Designing a minibinder against a DUF4920 domain-containing protein

A loop tryptophan, with a cysteine beside it, marks the binding site on this DUF4920 domain-containing protein from Flammeovirgaceae. Every structure and effect on binding described here comes from a model that predicts and scores interfaces, not from measurement.

Target sequence: MRIYILLLVFSLFFSCSQQSGNDTTATTENENSTEENPNIHGIEVSETAAISLADLSEKMADKEKLENITVKAKVTEVCQVKGCWMNLEKPDGSKMKVTFKDYALFMPTDIVGKEVVIHGYAANEATPVDQLKHYAEDAGKTNEEIEAITEPELALAFEADGVLIK

Starting binder: QWRRFFRKKRYLEAYERFMEGMREYYRENGELPDEEEYERIAIKASSKLSDSGQERYLEVMEENREYFIEEFERQR

In silico complex, binder last:
């Protein structure tokens, strides 16, 4: 079976090349182990440096971003296909989404309910209205509910480069 | 069935970003991505979708990996 429409659109639209000026002179120092601990992902994480999500939320009340932060919290949801994101429980019952630097880490899909310690970068992220409408479409909202979305949403998010699963 | 999935604009846009990621990888490395790199390209391409939309997208891309690699090769 053919997806003729998709093929035609892609073929016709990409006759104009865009150059990405990305210079990949990455020097990789790999001091940290080939020995795999299934509970350690990415860089090593210091449990003694970890703060709670309550403490993180307080620190983020007057900041847009906070780098080099270590947080301990319970996993409430993990991507079931690839483990490419997870949600952690905030004190108010809402969630903080965690994604992974360079899309490089994959969580085990069976970690809901476990505690994790994560190192990385926290930010208050604004989700534009058009993207919120697409989230609502994916959630099965009615056209009326979707059209009611008129303001961006600000939420705490985290990008991790290290995860310890307890 | 998964073909109807890509009729929605947001999923078609994620697919377009995926093909661009495949072209970038091929240009930089001179070879097709292995499974792990294919997955990273697909995850990056779908990062603007909702949680459930991205899961559905990644499921389709994984289940049809051979087809999408063949489509890339046909077009490159």
């Amino acid at each position: 079976m053919r997806i003729y429409i998709l093929l035609l659109v892609f073929s016709l639209f990409f006759s104009c090349s865009q150059q990405s000026g990305n210079d990949t002179t990455a020097t990789t120092e790999n001091e940290n182990s080939t020995e795999e601990n299934p509970n350690i992902h990415g860089i090593e994480v210091s449990e003694t440096a970890a703060i709670s999500l309550a403490d993180l939320s307080e620190k983020m009340a007057d900041k847009e971003k906070l780098e080099n932060i270590t947080v301990k919290a319970k996993v409430t949801e993990v991507c079931q296909v690839k483990g490419c994101w997870m949600n952690l429980e905030k004190p108010d019952g809402s969630k903080m989404k965690v994604t992974f630097k360079d899309y490089a880490l994959f969580m085990p899909t069976d970690i809901v309910g476990k505690e994790v310690v994560i190192h990385g970068y926290a930010a208050n992220e604004a989700t534009p209205v058009d993207q919120l409408k697409h989230y609502a479409e994916d959630a099965g909202k009615t056209n009326e509910e979707i059209e009611a979305i008129t303001e961006p949403e600000l939420a705490l998010a985290f990008e991790a480069d290290g995860v310890l699963i307890k | 069935q998964w073909r109807r999935f890509f009729r929605k604009k947001r999923y078609l846009e994620a697919y377009e970003r995926f093909m661009e990621g495949m072209r970038e990888y091929y240009r930089e490395n001179g070879e097709l991505p292995d499974e792990e790199e294919y997955e990273r390209i697909a995850i990056k391409a779908s990062s603007k979708l909702s949680d459930s939309g991205q899961e559905r997208y990644l499921e389709v891309m994984e289940e049809n990996r051979e087809y999408f690699i063949e489509e890339f090769e046909r077009q490159r």

The binder has 76 residues, and all target residues named below are numbered 77 or higher. Each mutant is made from, and compared with, the incumbent, the best design so far.

1. What does R10Y, in binder helix 2, do? It gives a predicted gain and becomes the incumbent. Arginine rests against target H134, whereas tyrosine also reaches D130 and hydrogen-bonds to its backbone. Binder Y11 and S50 gain contacts with H134, and E59 with V81. A rigid ring with a polar tip plausibly suits this target helix.

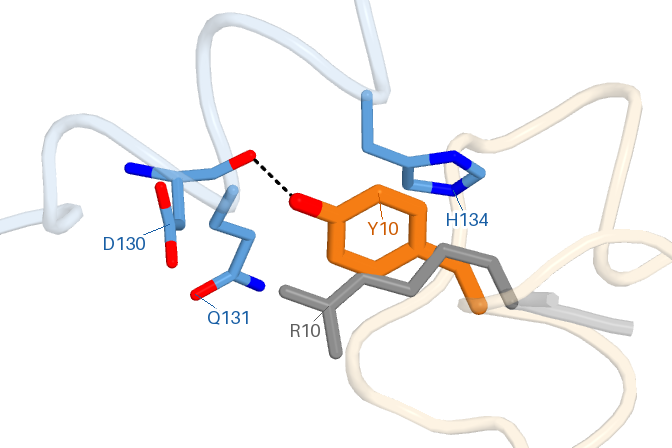
R10Y beside target D130, Q131 and H134, with the old side chain gray, the new one orange and target residues blue. Dashes in these pictures mark polar contacts in a single prediction; the text counts only contacts that most of the models share.

2. How does S50Q, in the loop before binder helix 4, fare? It scores far below the incumbent. Serine hydrogen-bonds to target D138 and, through its backbone, to H134. Glutamine keeps only the contact with Y135, and binder Y10 shifts from D130 to D138. The longer side chain probably cannot fit where serine does.

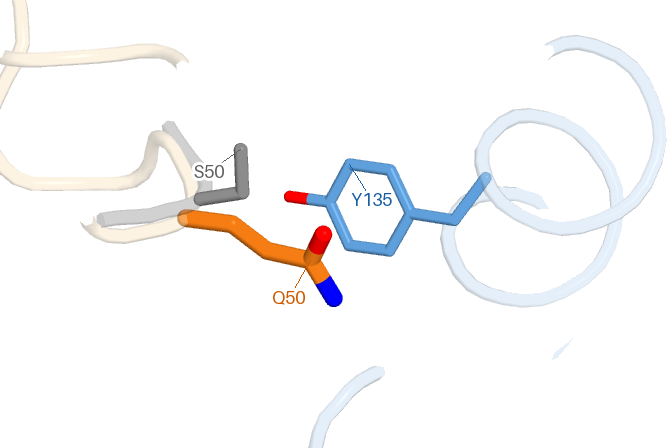
S50Q near target Y135, with the old binder laid onto the new pose.

3. What follows from D51E/G53F in helix 4? The predicted loss is large. Binder D51 lies against target W85 and forms a salt bridge with K97, while G53 grazes D138. The mutant cannot be placed reliably, so its contacts offer no explanation, and neither replacement can be blamed alone.

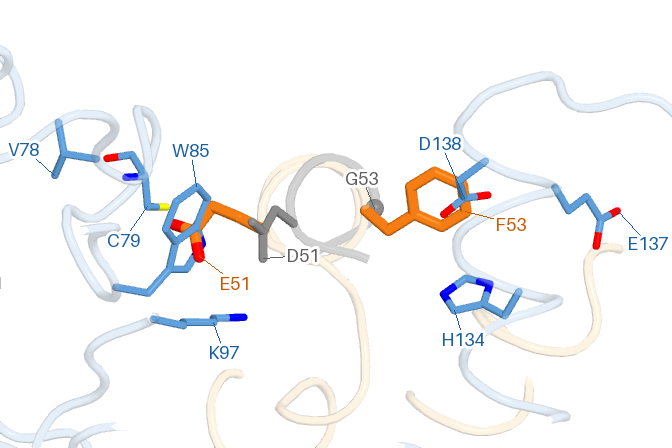
D51E/G53F laid onto the earlier design's pose, with target V78, C79, W85, K97, H134, E137 and D138.

4. Where does E39Q/E59Q, in helices 3 and 4, rank? It is about level with the incumbent, which stays. Binder Q39 still touches target K82 but gives up the salt bridge, and position 59 nearly loses V81. Neither negative charge appears essential.

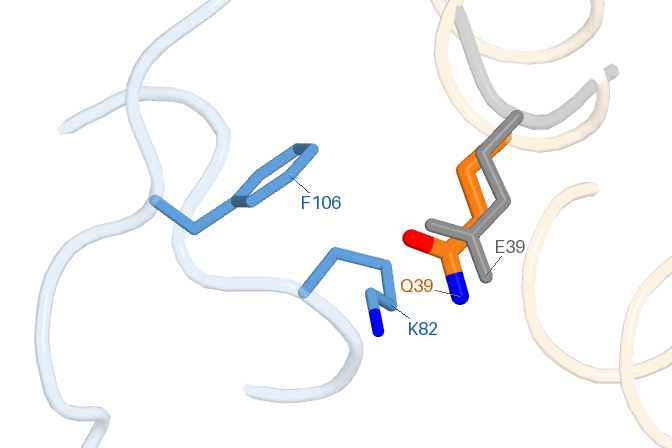
E39Q with target K82 and F106.

5. What happens with Y11T/D51W, in helices 2 and 4? This mutant is a far poorer predicted binder. It removes the tyrosine that hydrogen-bonds to target D138 and the aspartate that pairs with K97. A bulky ring may crowd the space beside W85, but the modelled placement is too uncertain to tell, and the replacements are not separated.

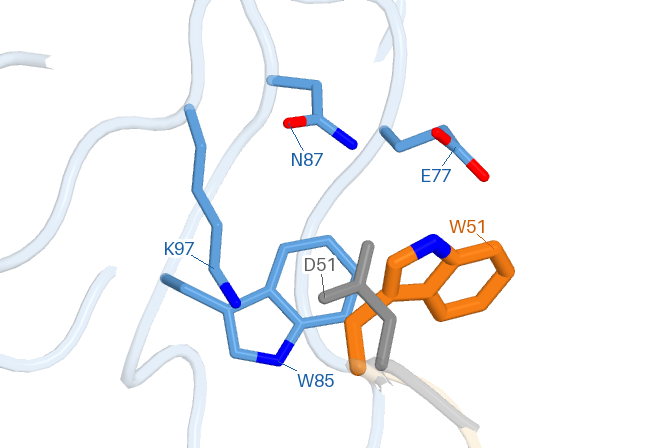
D51W laid onto the earlier design's pose, near target E77, W85, N87 and K97.

6. How does K48F, in the loop after helix 3, compare? It scores below the incumbent. The backbone of binder K48 hydrogen-bonds to target Q131. Phenylalanine leans on Q131 and its backbone bonds to Y135 instead, while binder Y10, Y11 and E59 lose contacts. Accommodating the ring may unsettle the wider interface.

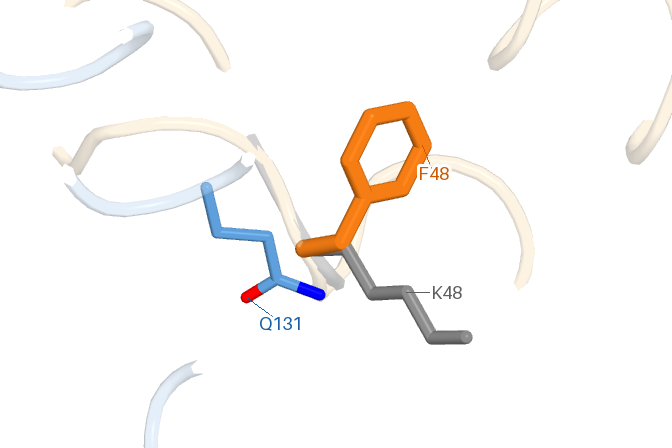
K48F beside target Q131.

7. What does D51N do on its own? Predicted binding is essentially unchanged, and the incumbent stays. Asparagine remains against target W85 and trades the salt bridge with K97 for a hydrogen bond. It also removes a negative charge near target E77, so the two effects may cancel.

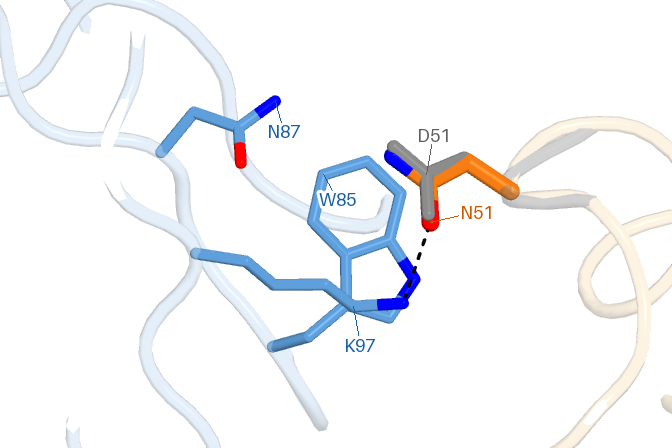
D51N with target W85, N87 and K97.

8. What comes of E39R/L49P, in helix 3 and the following loop? The result is a large predicted loss, with no dependable model of the complex. Arginine puts a positive charge where glutamate pairs with target K82. Binder L49 only brushes H134 and Y135, but proline could distort a loop whose backbone bonds to the target. Either replacement could be responsible.

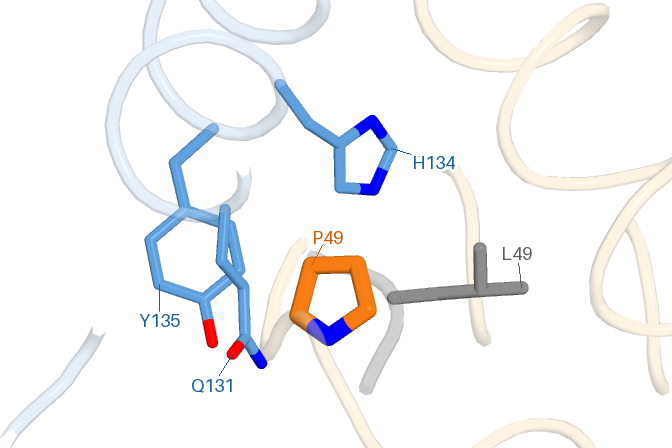
L49P laid onto the earlier design's pose, near target Q131, H134 and Y135.

9. How does R40W, in helix 3, turn out? It is a poorer predicted binder. Arginine lies against target A104, whereas tryptophan meets Y103 and hydrogen-bonds to the backbone of D102. These new contacts apparently do not make up for what arginine provides.

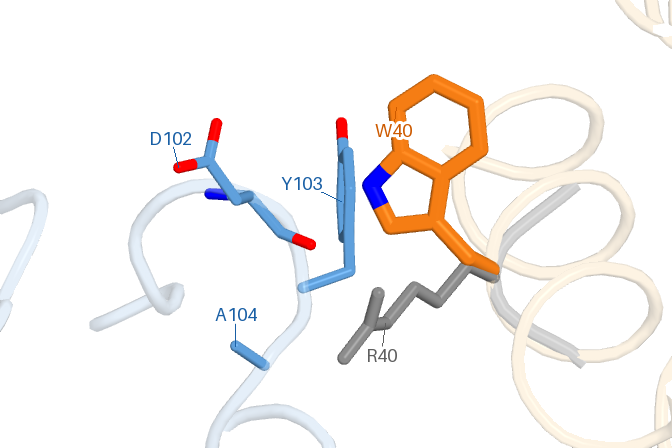
R40W beside target D102, Y103 and A104.

10. What is the effect of R40Q/E55L, in helices 3 and 4? The mutant scores far below the incumbent. Binder Q40 hardly reaches the target loop around A104. L55 keeps C79 and V81 but loses glutamate's contact with W85 and its hydrogen bond to the Q80 backbone. Binder Y10 also loses its bond to D130, so the cost may be shared among several sites.

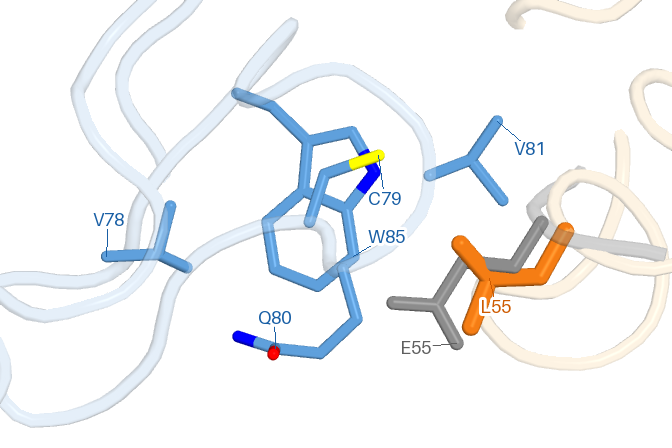
E55L with target V78, C79, Q80, V81 and W85.

11. Where does Y11I/D51E land? It roughly ties with the incumbent and is not kept. Binder I11 loses tyrosine's contacts with target H134 and D138. E51 retains W85 and K97 and adds a hydrogen bond to N87 and a salt bridge with K95, though it stays near the acidic E77. Gains may offset losses. That D51E is tolerated here casts suspicion on G53F in mutant 3.

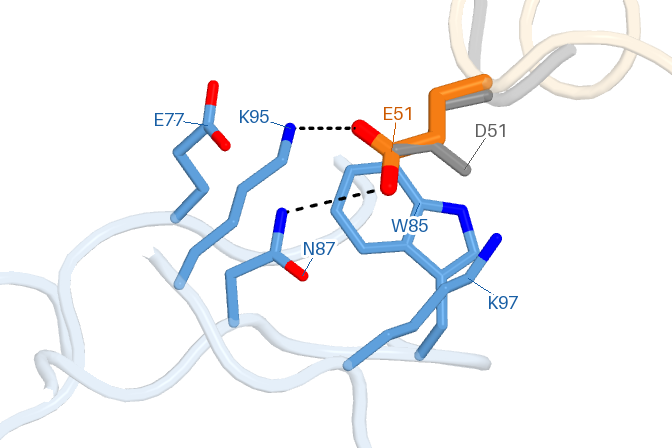
D51E among target E77, W85, N87, K95 and K97.

12. What does the charge reversal E59K do in helix 4? It makes little predicted difference, leaving the incumbent in place. Glutamate touches target V81, while lysine only skims it. Together with E59Q in mutant 4, this suggests a peripheral position.

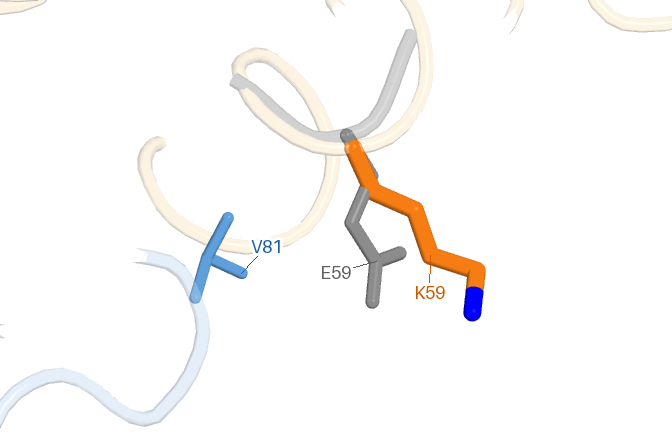
E59K near target V81.

13. How does E36R/I43V, in helix 3, fare? It scores above the incumbent and replaces it. Binder E36 has no lasting target contact, but arginine reaches F106 and hydrogen-bonds to the A104 backbone. The smaller V43 keeps C84 and Y103 while releasing F106, and binder S47 now meets Y103. Arginine's long reach may suit this loop, and valine may make room, but their contributions are not isolated.

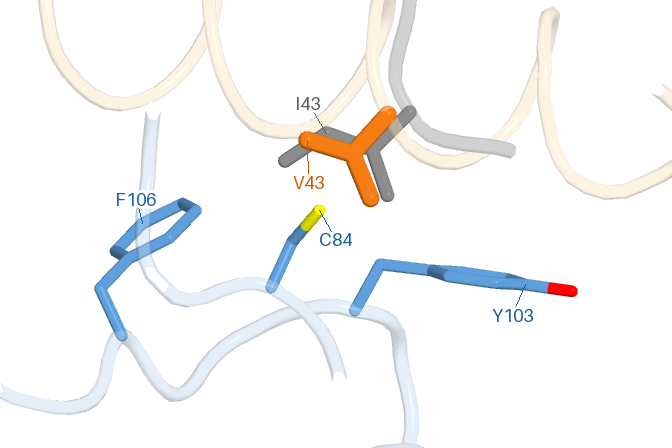
I43V with target C84, Y103 and F106.

14. What results from E39M/D51N, in helices 3 and 4? It is a better predicted binder, and both replacements carry forward. Methionine stays against target K82 without the salt bridge, perhaps favoring the lysine's hydrocarbon stem. Asparagine again keeps W85 and swaps its K97 salt bridge for a hydrogen bond. The neutral result for D51N alone hints at a role for methionine, but it comes from an earlier incumbent, so the gain belongs to the pair.

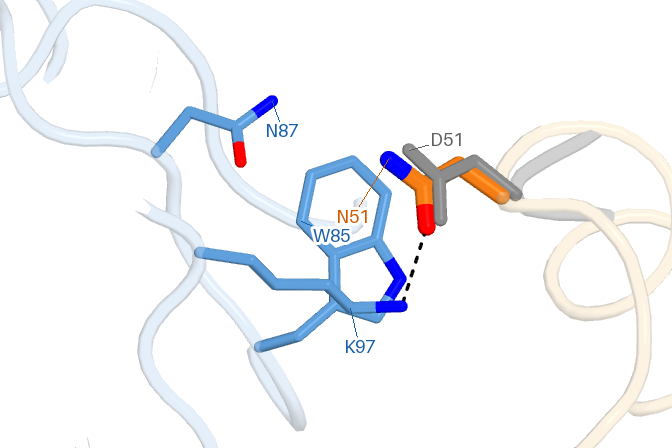
D51N beside target W85, N87 and K97.

15. What does R40D/E59Q, in helices 3 and 4, bring? It brings a large predicted loss. Binder R40 rests against target Y103 and A104, whereas aspartate scarcely reaches Y103 and F106. Position 59 loses its faint contact with V81. Given the earlier tolerance at 59, the short, acidic D40 is the likelier cause, though it is not tested alone.

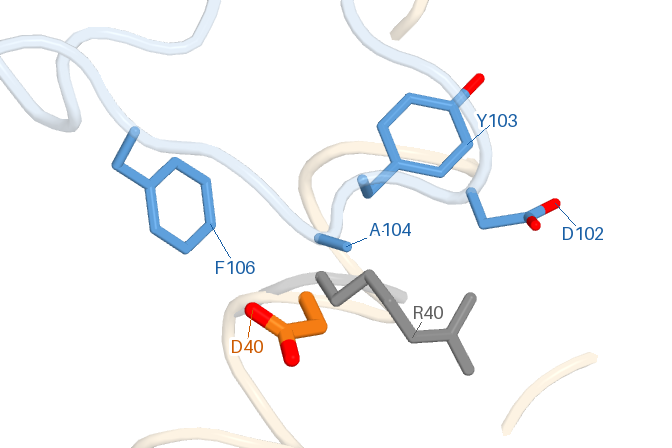
R40D with target D102, Y103, A104 and F106.

The best design overall is mutant 14, which carries R10Y/E36R/E39M/I43V/D51N. It scores far above the start, and its interface is predicted with confidence.

Final binder: QWRRFFRKKYYLEAYERFMEGMREYYRENGELPDEREYMRIAVKASSKLSNSGQERYLEVMEENREYFIEEFERQR

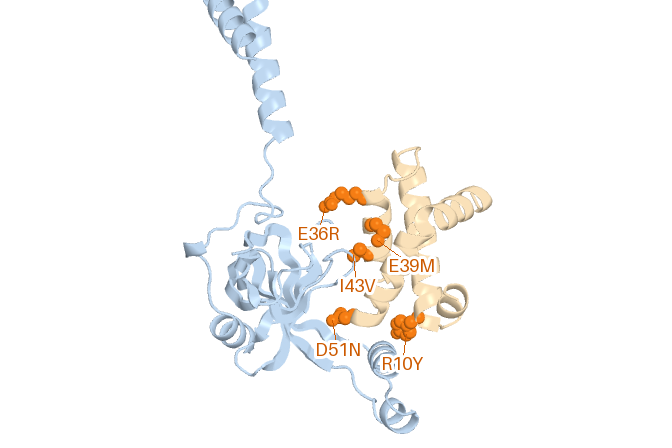
The final complex, with the target pale blue, the binder pale orange and side chains that differ from the start shown as orange spheres.

Along the target helix from D130 to D138, the predictions favor tyrosine at binder position 10 and a small, hydrogen-bonding serine at 50, supported by Y11 and the backbone of K48. At the target loop from Y103 to F106, they favor long arginines at 36 and 40 with a compact hydrophobic residue at 43.

Around target W85 and K97, they accept a modestly sized polar side chain at binder position 51, charged or not. The best design also keeps glutamate at 55 to bond with the Q80 backbone, and meets target K82 with methionine at 39 and glutamate at 62. Position 59 appears tolerant.

The predictions argue against lengthening S50, placing an aromatic ring at 48 or giving up R40. They also disfavor proline at 49, large rings at 51 or 53, leucine at 55 and arginine at 39, although each of these is seen only alongside another replacement.